The nanobody in this example covers a mixed surface on hypoxanthine phosphoribosyltransferase from Phycisphaerae. Several loops present acidic and aromatic side chains, and beside them a helix near the C-terminus carries both aliphatic and charged ones. All structures and changes in binding described here come from computation, with none measured in the laboratory.

Target sequence: MPLCPYNEFMRQDIERILIDRETIARRITELGREIVDQLGTIEDDGLILVPIMTGSITFVADLMRELPIRMRIGLVTASSYPGTSTTSQGVDLQGMHLPESLDGRHILIIDDILDSGRTIQRVRSEIEARSPSSIQSCVLLRKKIPSAMETPCEYVGFDIDNEFVVGYGLDFDDYYRNLPDIGVLREEIIRSALADDAS

Starting binder sequence: EVQLVESGGGLVQPGGSLTLSCAASGFNVRDENMAWYRQAPGKKRELVAAIILERPPNYMDSVKGRFTISRDNAKNSVYLQMNSLRAEDTAVYYCARLPRNSLSPESWGQGTLVTVSS

Residues are numbered sequentially along each chain, without an antibody numbering scheme. Each step alters the running best, initially the starting binder, and is compared with it.

## Step 1: S104P

Binder S104, in CDR3, only grazes target D197. Were the binder to take on S104P, the predicted result would be a loss of binding, so serine stays.

Proline makes no lasting contact. Elsewhere, binder R55 loses its salt bridge to target E187, and binder L103 leaves target I190. Proline's restricted backbone may change how the loop seats the rest of the binder.

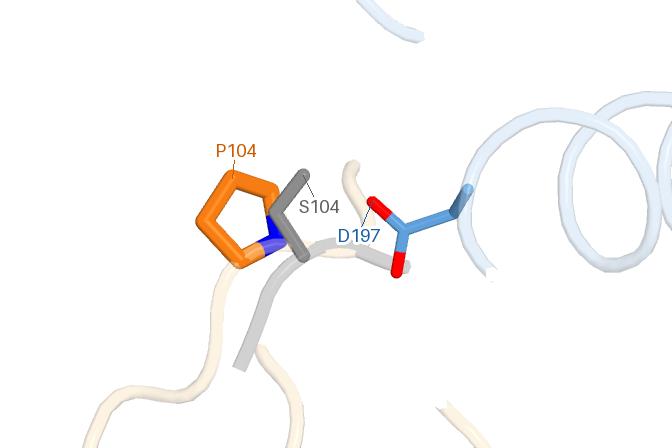
S104P near target D197, with the old side chain in gray, the new one in orange and the target in blue. Here and below, any dashes link polar atoms that lie close in one sampled model; the description keeps to bonds found in a majority of the models.

## Step 2: E54H/R100H/P105F/E106Y

In CDR3, R100 lies against target I113 and pairs with target D115, E106 hydrogen-bonds to target S80 and pairs with target R118, and P105 has no steady partner. In CDR2, E54 brushes target N162. Against the target, E54H/R100H/P105F/E106Y is predicted to make for a far worse binder, and it is dropped.

The variant has no reliable bound position. Removing the charged partners of target D115 and R118 is a plausible cause, although the substitutions cannot be judged separately.

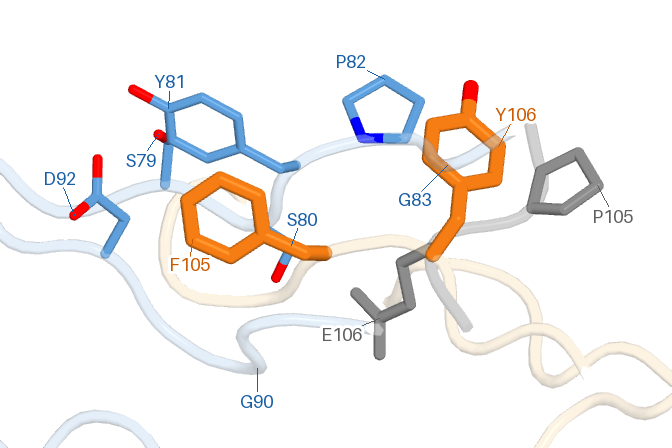
E106Y and P105F laid onto the earlier pose, near target S79 to G83, G90 and D92.

## Step 3: N101K

Binder N101, in CDR3, hydrogen-bonds to target D171, while its backbone bonds to that of target D173. The N101K variant is expected to bind less tightly than the running best and is set aside.

Lysine keeps the backbone bond and forms a salt bridge with target D171, but it also approaches the positive charge of target R177. That repulsion, together with the lost pairing of binder E106 and target R118, may outweigh the new bridge.

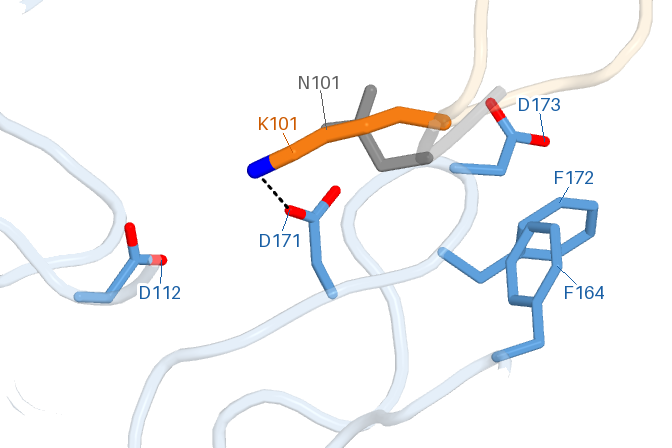
N101K among target D112, F164, D171, F172 and D173.

## Step 4: L53F/R55Y/N58L/S104T

In CDR2, L53 rests on target N162, E163 and F164, R55 pairs with target E187 and touches target I190, and N58 meets target L194. Binder S104 grazes target D197. Were the binder to take on L53F/R55Y/N58L/S104T, the computed result would be a large loss of binding. The starting binder remains the running best.

No dependable arrangement of the complex emerges, so contacts cannot show which substitution is responsible.

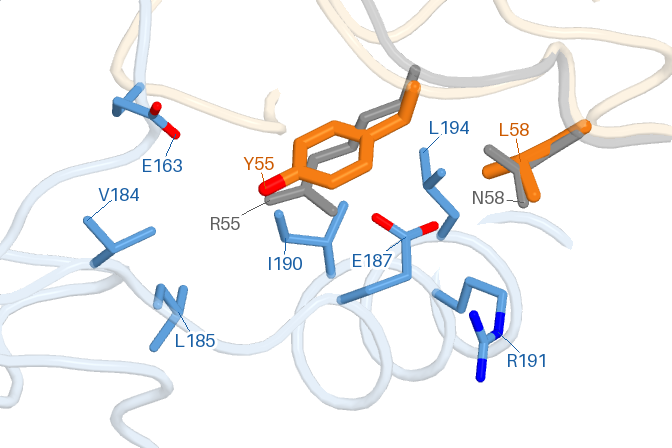
R55Y and N58L laid onto the earlier pose, with target residues including E187, I190, R191 and L194.

## Step 5: L53I

L53I exchanges the CDR2 leucine lying on target N162, E163 and F164 for its isomer. Against the target, this makes for a worse binder in the prediction, and leucine is retained.

Isoleucine only skims target N162. It branches closer to the backbone, so the likely problem is shape, since the two side chains are similarly hydrophobic.

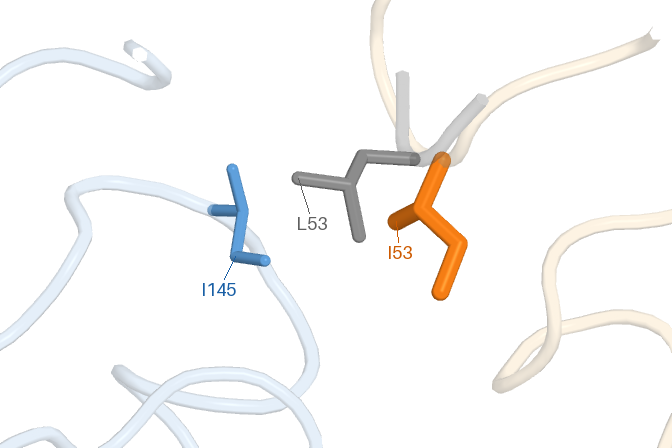
L53I with the old binder laid onto the new pose, and target I145.

## Step 6: E32S/N58S/R100L/S107L

Binder N58 touches target L194, and binder R100 engages target I113 and D115. In CDR1, E32 lightly touches target S116 and R118, as binder S107 does target S88. The E32S/N58S/R100L/S107L variant is expected to bind far less tightly than the running best and is discarded.

Its placement on the target is uncertain. Leucine cannot replace arginine's salt bridge to target D115, which may contribute, but the other substitutions could matter too.

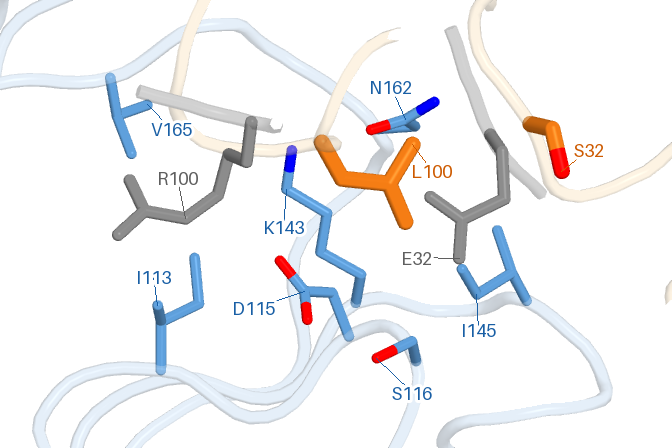
R100L and E32S with target residues including I113, D115 and S116.

## Step 7: D31M/L53Y/S104K

In CDR1, D31 sits against target I145 and hydrogen-bonds to target S147. Binder L53 covers target N162 to F164, and binder S104 grazes target D197. Were the binder to take on D31M/L53Y/S104K, the predicted result would be weaker binding, so none is kept.

Binder M31 touches target S147 without hydrogen bonds, and binder Y53 misses target E163. A salt bridge forms between binder K104 and target D173, while that between binder E106 and target R118 disappears. The lost polar contacts probably outweigh the gains.

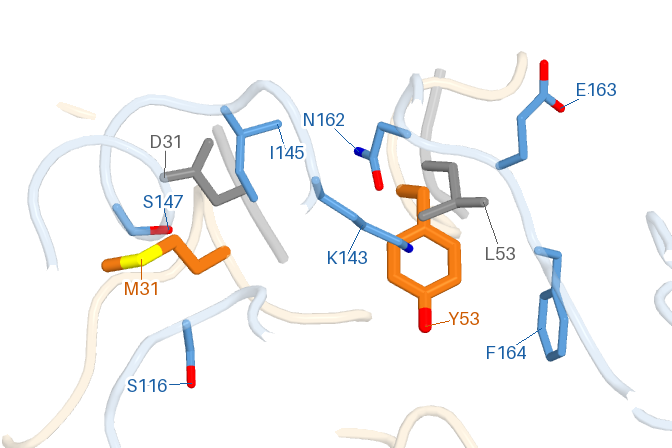
L53Y and D31M with target residues including I145, S147 and N162 to F164.

## Step 8: N58M/N101S/S102N

Binder N58 reaches only L194 on the target helix. In CDR3, N101 bonds to target D171 and D173, and S102 brushes target F172, D173 and D197. Against the target, N58M/N101S/S102N is predicted to make for a better binder, which becomes the running best.

Binder M58 spreads across target E187, I190, R191 and L194. Binder S101 retains the backbone bond to target D173, which binder N102 now lies against. The pose shifts, so binder R100 trades target D115 for F164, and framework Y37 bonds to the backbone of target L194. Fuller coverage of the helix is a likely benefit, though its share is not isolated.

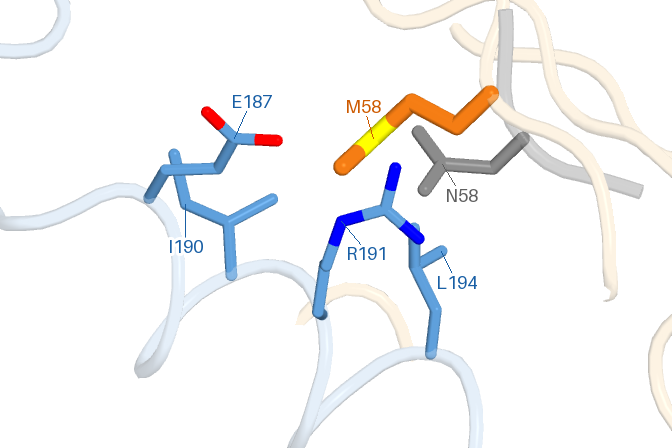
N58M beside target E187, I190, R191 and L194.

## Step 9: S101P

Binder S101 holds target D173 through a hydrogen bond between their backbones. The S101P variant should, by the prediction, bind far less tightly than the running best, so serine stays.

No trustworthy pose is found. Proline lacks an amide hydrogen and restricts backbone angles, and either property could disrupt this pairing.

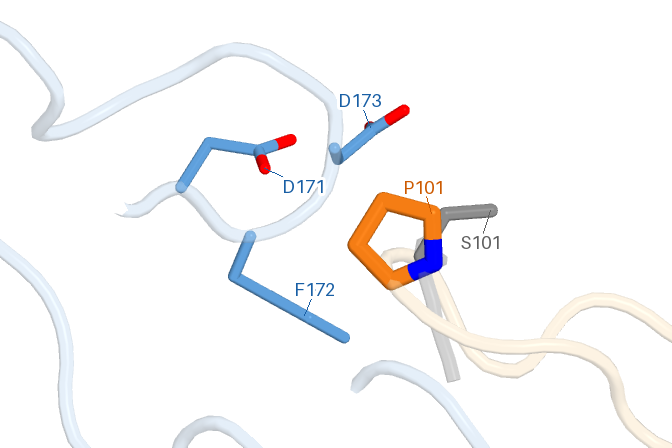
S101P laid onto the earlier pose, beside target D171, F172 and D173.

## Step 10: L53Q/Y59R/R100H

In the shifted pose, binder L53 and Y59 just reach target N162 and R191, respectively. Binder R100 lies on target F164 and hydrogen-bonds to the backbones of target V165 and D171. Were the binder to take on L53Q/Y59R/R100H, the modelled result would be a large loss of binding. The running best is unchanged.

Binder Q53 makes only glancing contacts, and binder R59 gains a backbone hydrogen bond with target R191. Binder H100 still meets target F164 but loses arginine's hydrogen bonds, probably because it is too short. This may explain part of the loss.

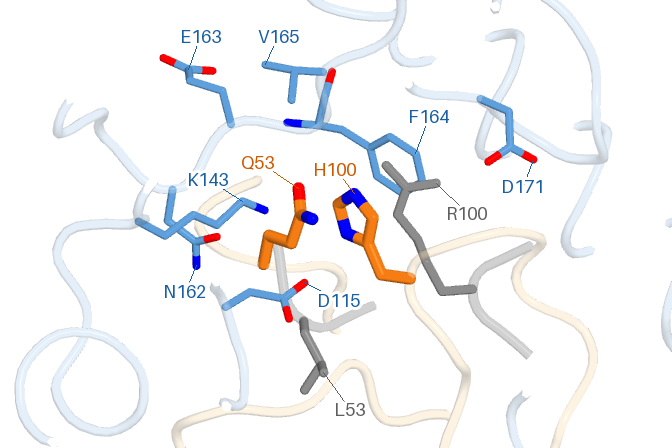
R100H and L53Q with target residues including N162, F164, V165 and D171.

## Step 11: R30D/D31A/L53S/M58F

In CDR1, R30 has no steady partner and D31 skims target R118. Binder L53 grazes target N162, while binder M58 covers the target helix. Against the target, R30D/D31A/L53S/M58F makes for a better binder in the prediction, and all four substitutions are carried forward.

The pose shifts again. Binder D30 rests on target P146 and hydrogen-bonds to the backbone and side chain of target S147, which binder N28 also engages. Binder A31 meets target S116, binder S53 fits against target N162 and E163, and binder F58 keeps methionine's partners. The new CDR1 anchor and a more rigid side chain on the helix may both help.

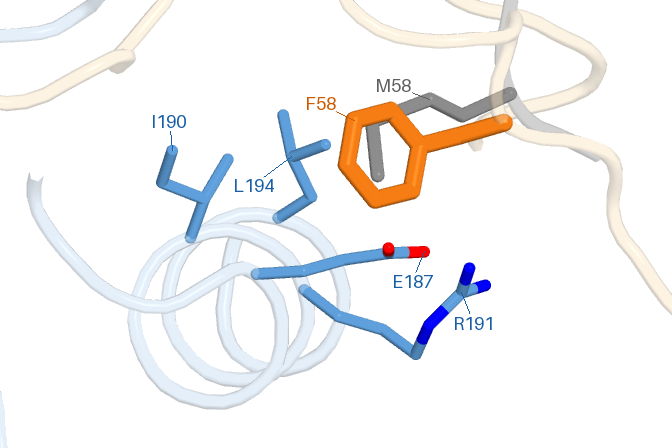
M58F beside target E187, I190, R191 and L194.

## Step 12: N33F/I52V/E54T/S101G

Binder N33 brushes target F164, and binder I52 spans target F164, I190 and L194. The backbones of binder E54 and S101 bond to those of target N162 and D173, respectively. The N33F/I52V/E54T/S101G variant is expected to bind less tightly than the running best and is not kept.

The backbone bonds survive and binder F33 settles on target F164, but binder V52 reaches only target L194. Binder R55 also leaves target I190. Thinner hydrophobic packing is a likely cause, and glycine may add unwanted flexibility.

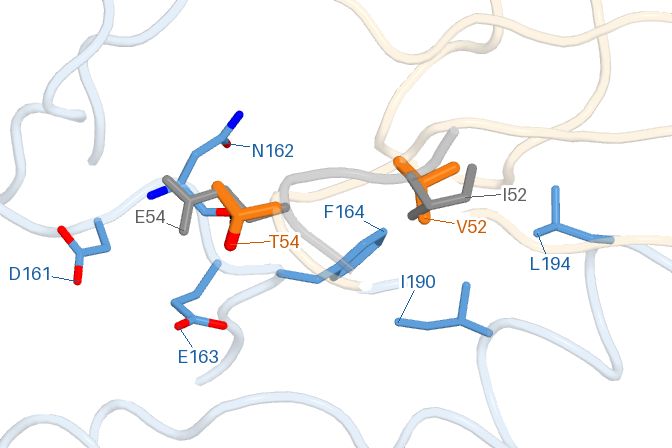
I52V and E54T with target D161 to F164, I190 and L194.

## Step 13: D30R/F58H/E106D

Binder D30 holds target P146 and S147, binder F58 covers the target helix, and binder E106 now only skims target S80 and Q89. Were the binder to take on D30R/F58H/E106D, the predicted result would be much weaker binding, so the variant is dropped.

Binder R30 pairs with target E150, but the CDR1 hydrogen bonds to target S147 vanish. The smaller, more polar binder H58 retains only target L194. Although binder D106 engages target P82 and G83, the new contacts apparently cannot offset these losses.

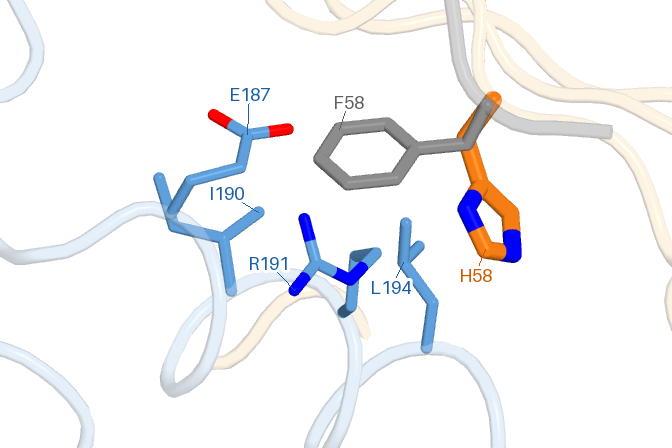
F58H beside target E187, I190, R191 and L194.

## Step 14: E54Q/R55E/E106N

Binder E54 bonds to target N162 but lies near the acidic target residues D161 and E163. Binder R55 pairs with target E15, bonds to the backbone of target L185 and rests on target E187 and I190. Binder E106 skims target S80 and Q89. Against the target, E54Q/R55E/E106N makes for an essentially unchanged binder in the prediction, and the running best stands.

Binder Q54 sheds the repulsion and adds a hydrogen bond to target N162, whereas binder E55 and N106 make only light contact. A gain at position 54 may cancel a loss at 55.

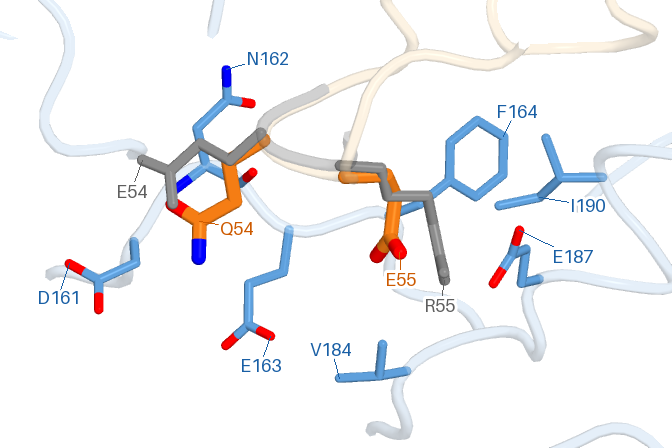
R55E and E54Q with target D161 to F164, V184, E187 and I190.

## Step 15: R55Y

R55Y replaces the CDR2 arginine that contacts target E15, L185, E187 and I190. The variant is expected to bind more tightly than the running best and takes its place.

Tyrosine gives up the salt bridge to target E15, keeps the other partners and adds target F164. Its ring probably suits the nonpolar surface while still allowing a hydrogen bond to the backbone of target L185. The same substitution belonged to the unfavorable set in step 4, where its companions or the earlier background may have masked its value.

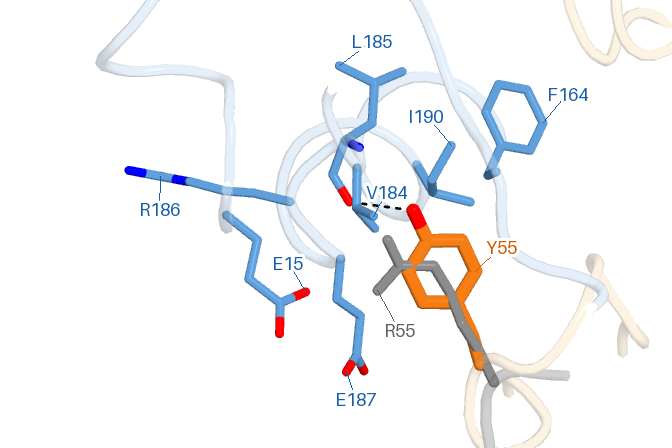
R55Y with target E15, F164, V184 to E187 and I190.

## The resulting design

The overall best carries R30D/D31A/L53S/R55Y/N58F/N101S/S102N, accumulated in steps 8, 11 and 15. It is predicted to bind far better than the starting binder, and its interface is modelled with confidence.

Final binder sequence: EVQLVESGGGLVQPGGSLTLSCAASGFNVDAENMAWYRQAPGKKRELVAAIISEYPPFYMDSVKGRFTISRDNAKNSVYLQMNSLRAEDTAVYYCARLPRSNLSPESWGQGTLVTVSS

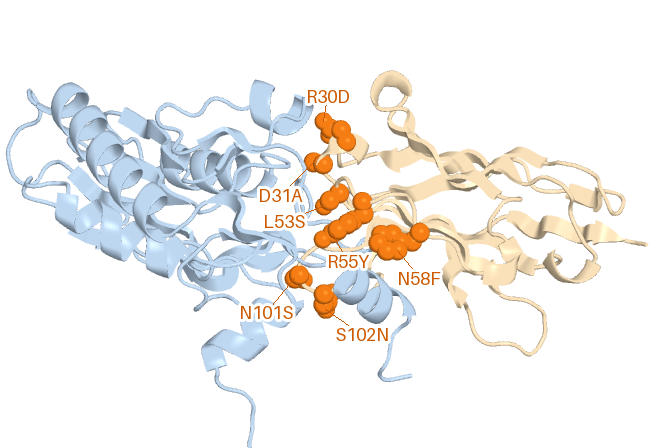
The whole final complex, with the target in pale blue, the binder in pale orange and the side chains that differ from the start as orange spheres.

The predictions favor broad hydrophobic coverage of target F164, I190 and L194. Binder I52, Y55, F58 and L103 provide it, supported by binder L47 and A50. Position 55 suits an aromatic side chain that can hydrogen-bond, and position 58 appears to suit a large nonpolar one such as methionine or phenylalanine.

Around this core, the favored contacts are hydrogen bonds: from binder D30 to target S147, from binder R100 to the backbones of target V165 and D171, and from the backbones of binder E54 and S101 to target N162 and D173. A small serine fits at binder position 53.

Single substitutions argue against proline at binder positions 101 and 104, lysine at 101 and isoleucine at 53. Combined substitutions suggest, less firmly, avoiding a shorter side chain at 52, a small or polar one at 58, and replacement of binder D30 or R100. A new salt bridge is not enough to improve predicted binding when it comes at the expense of established contacts.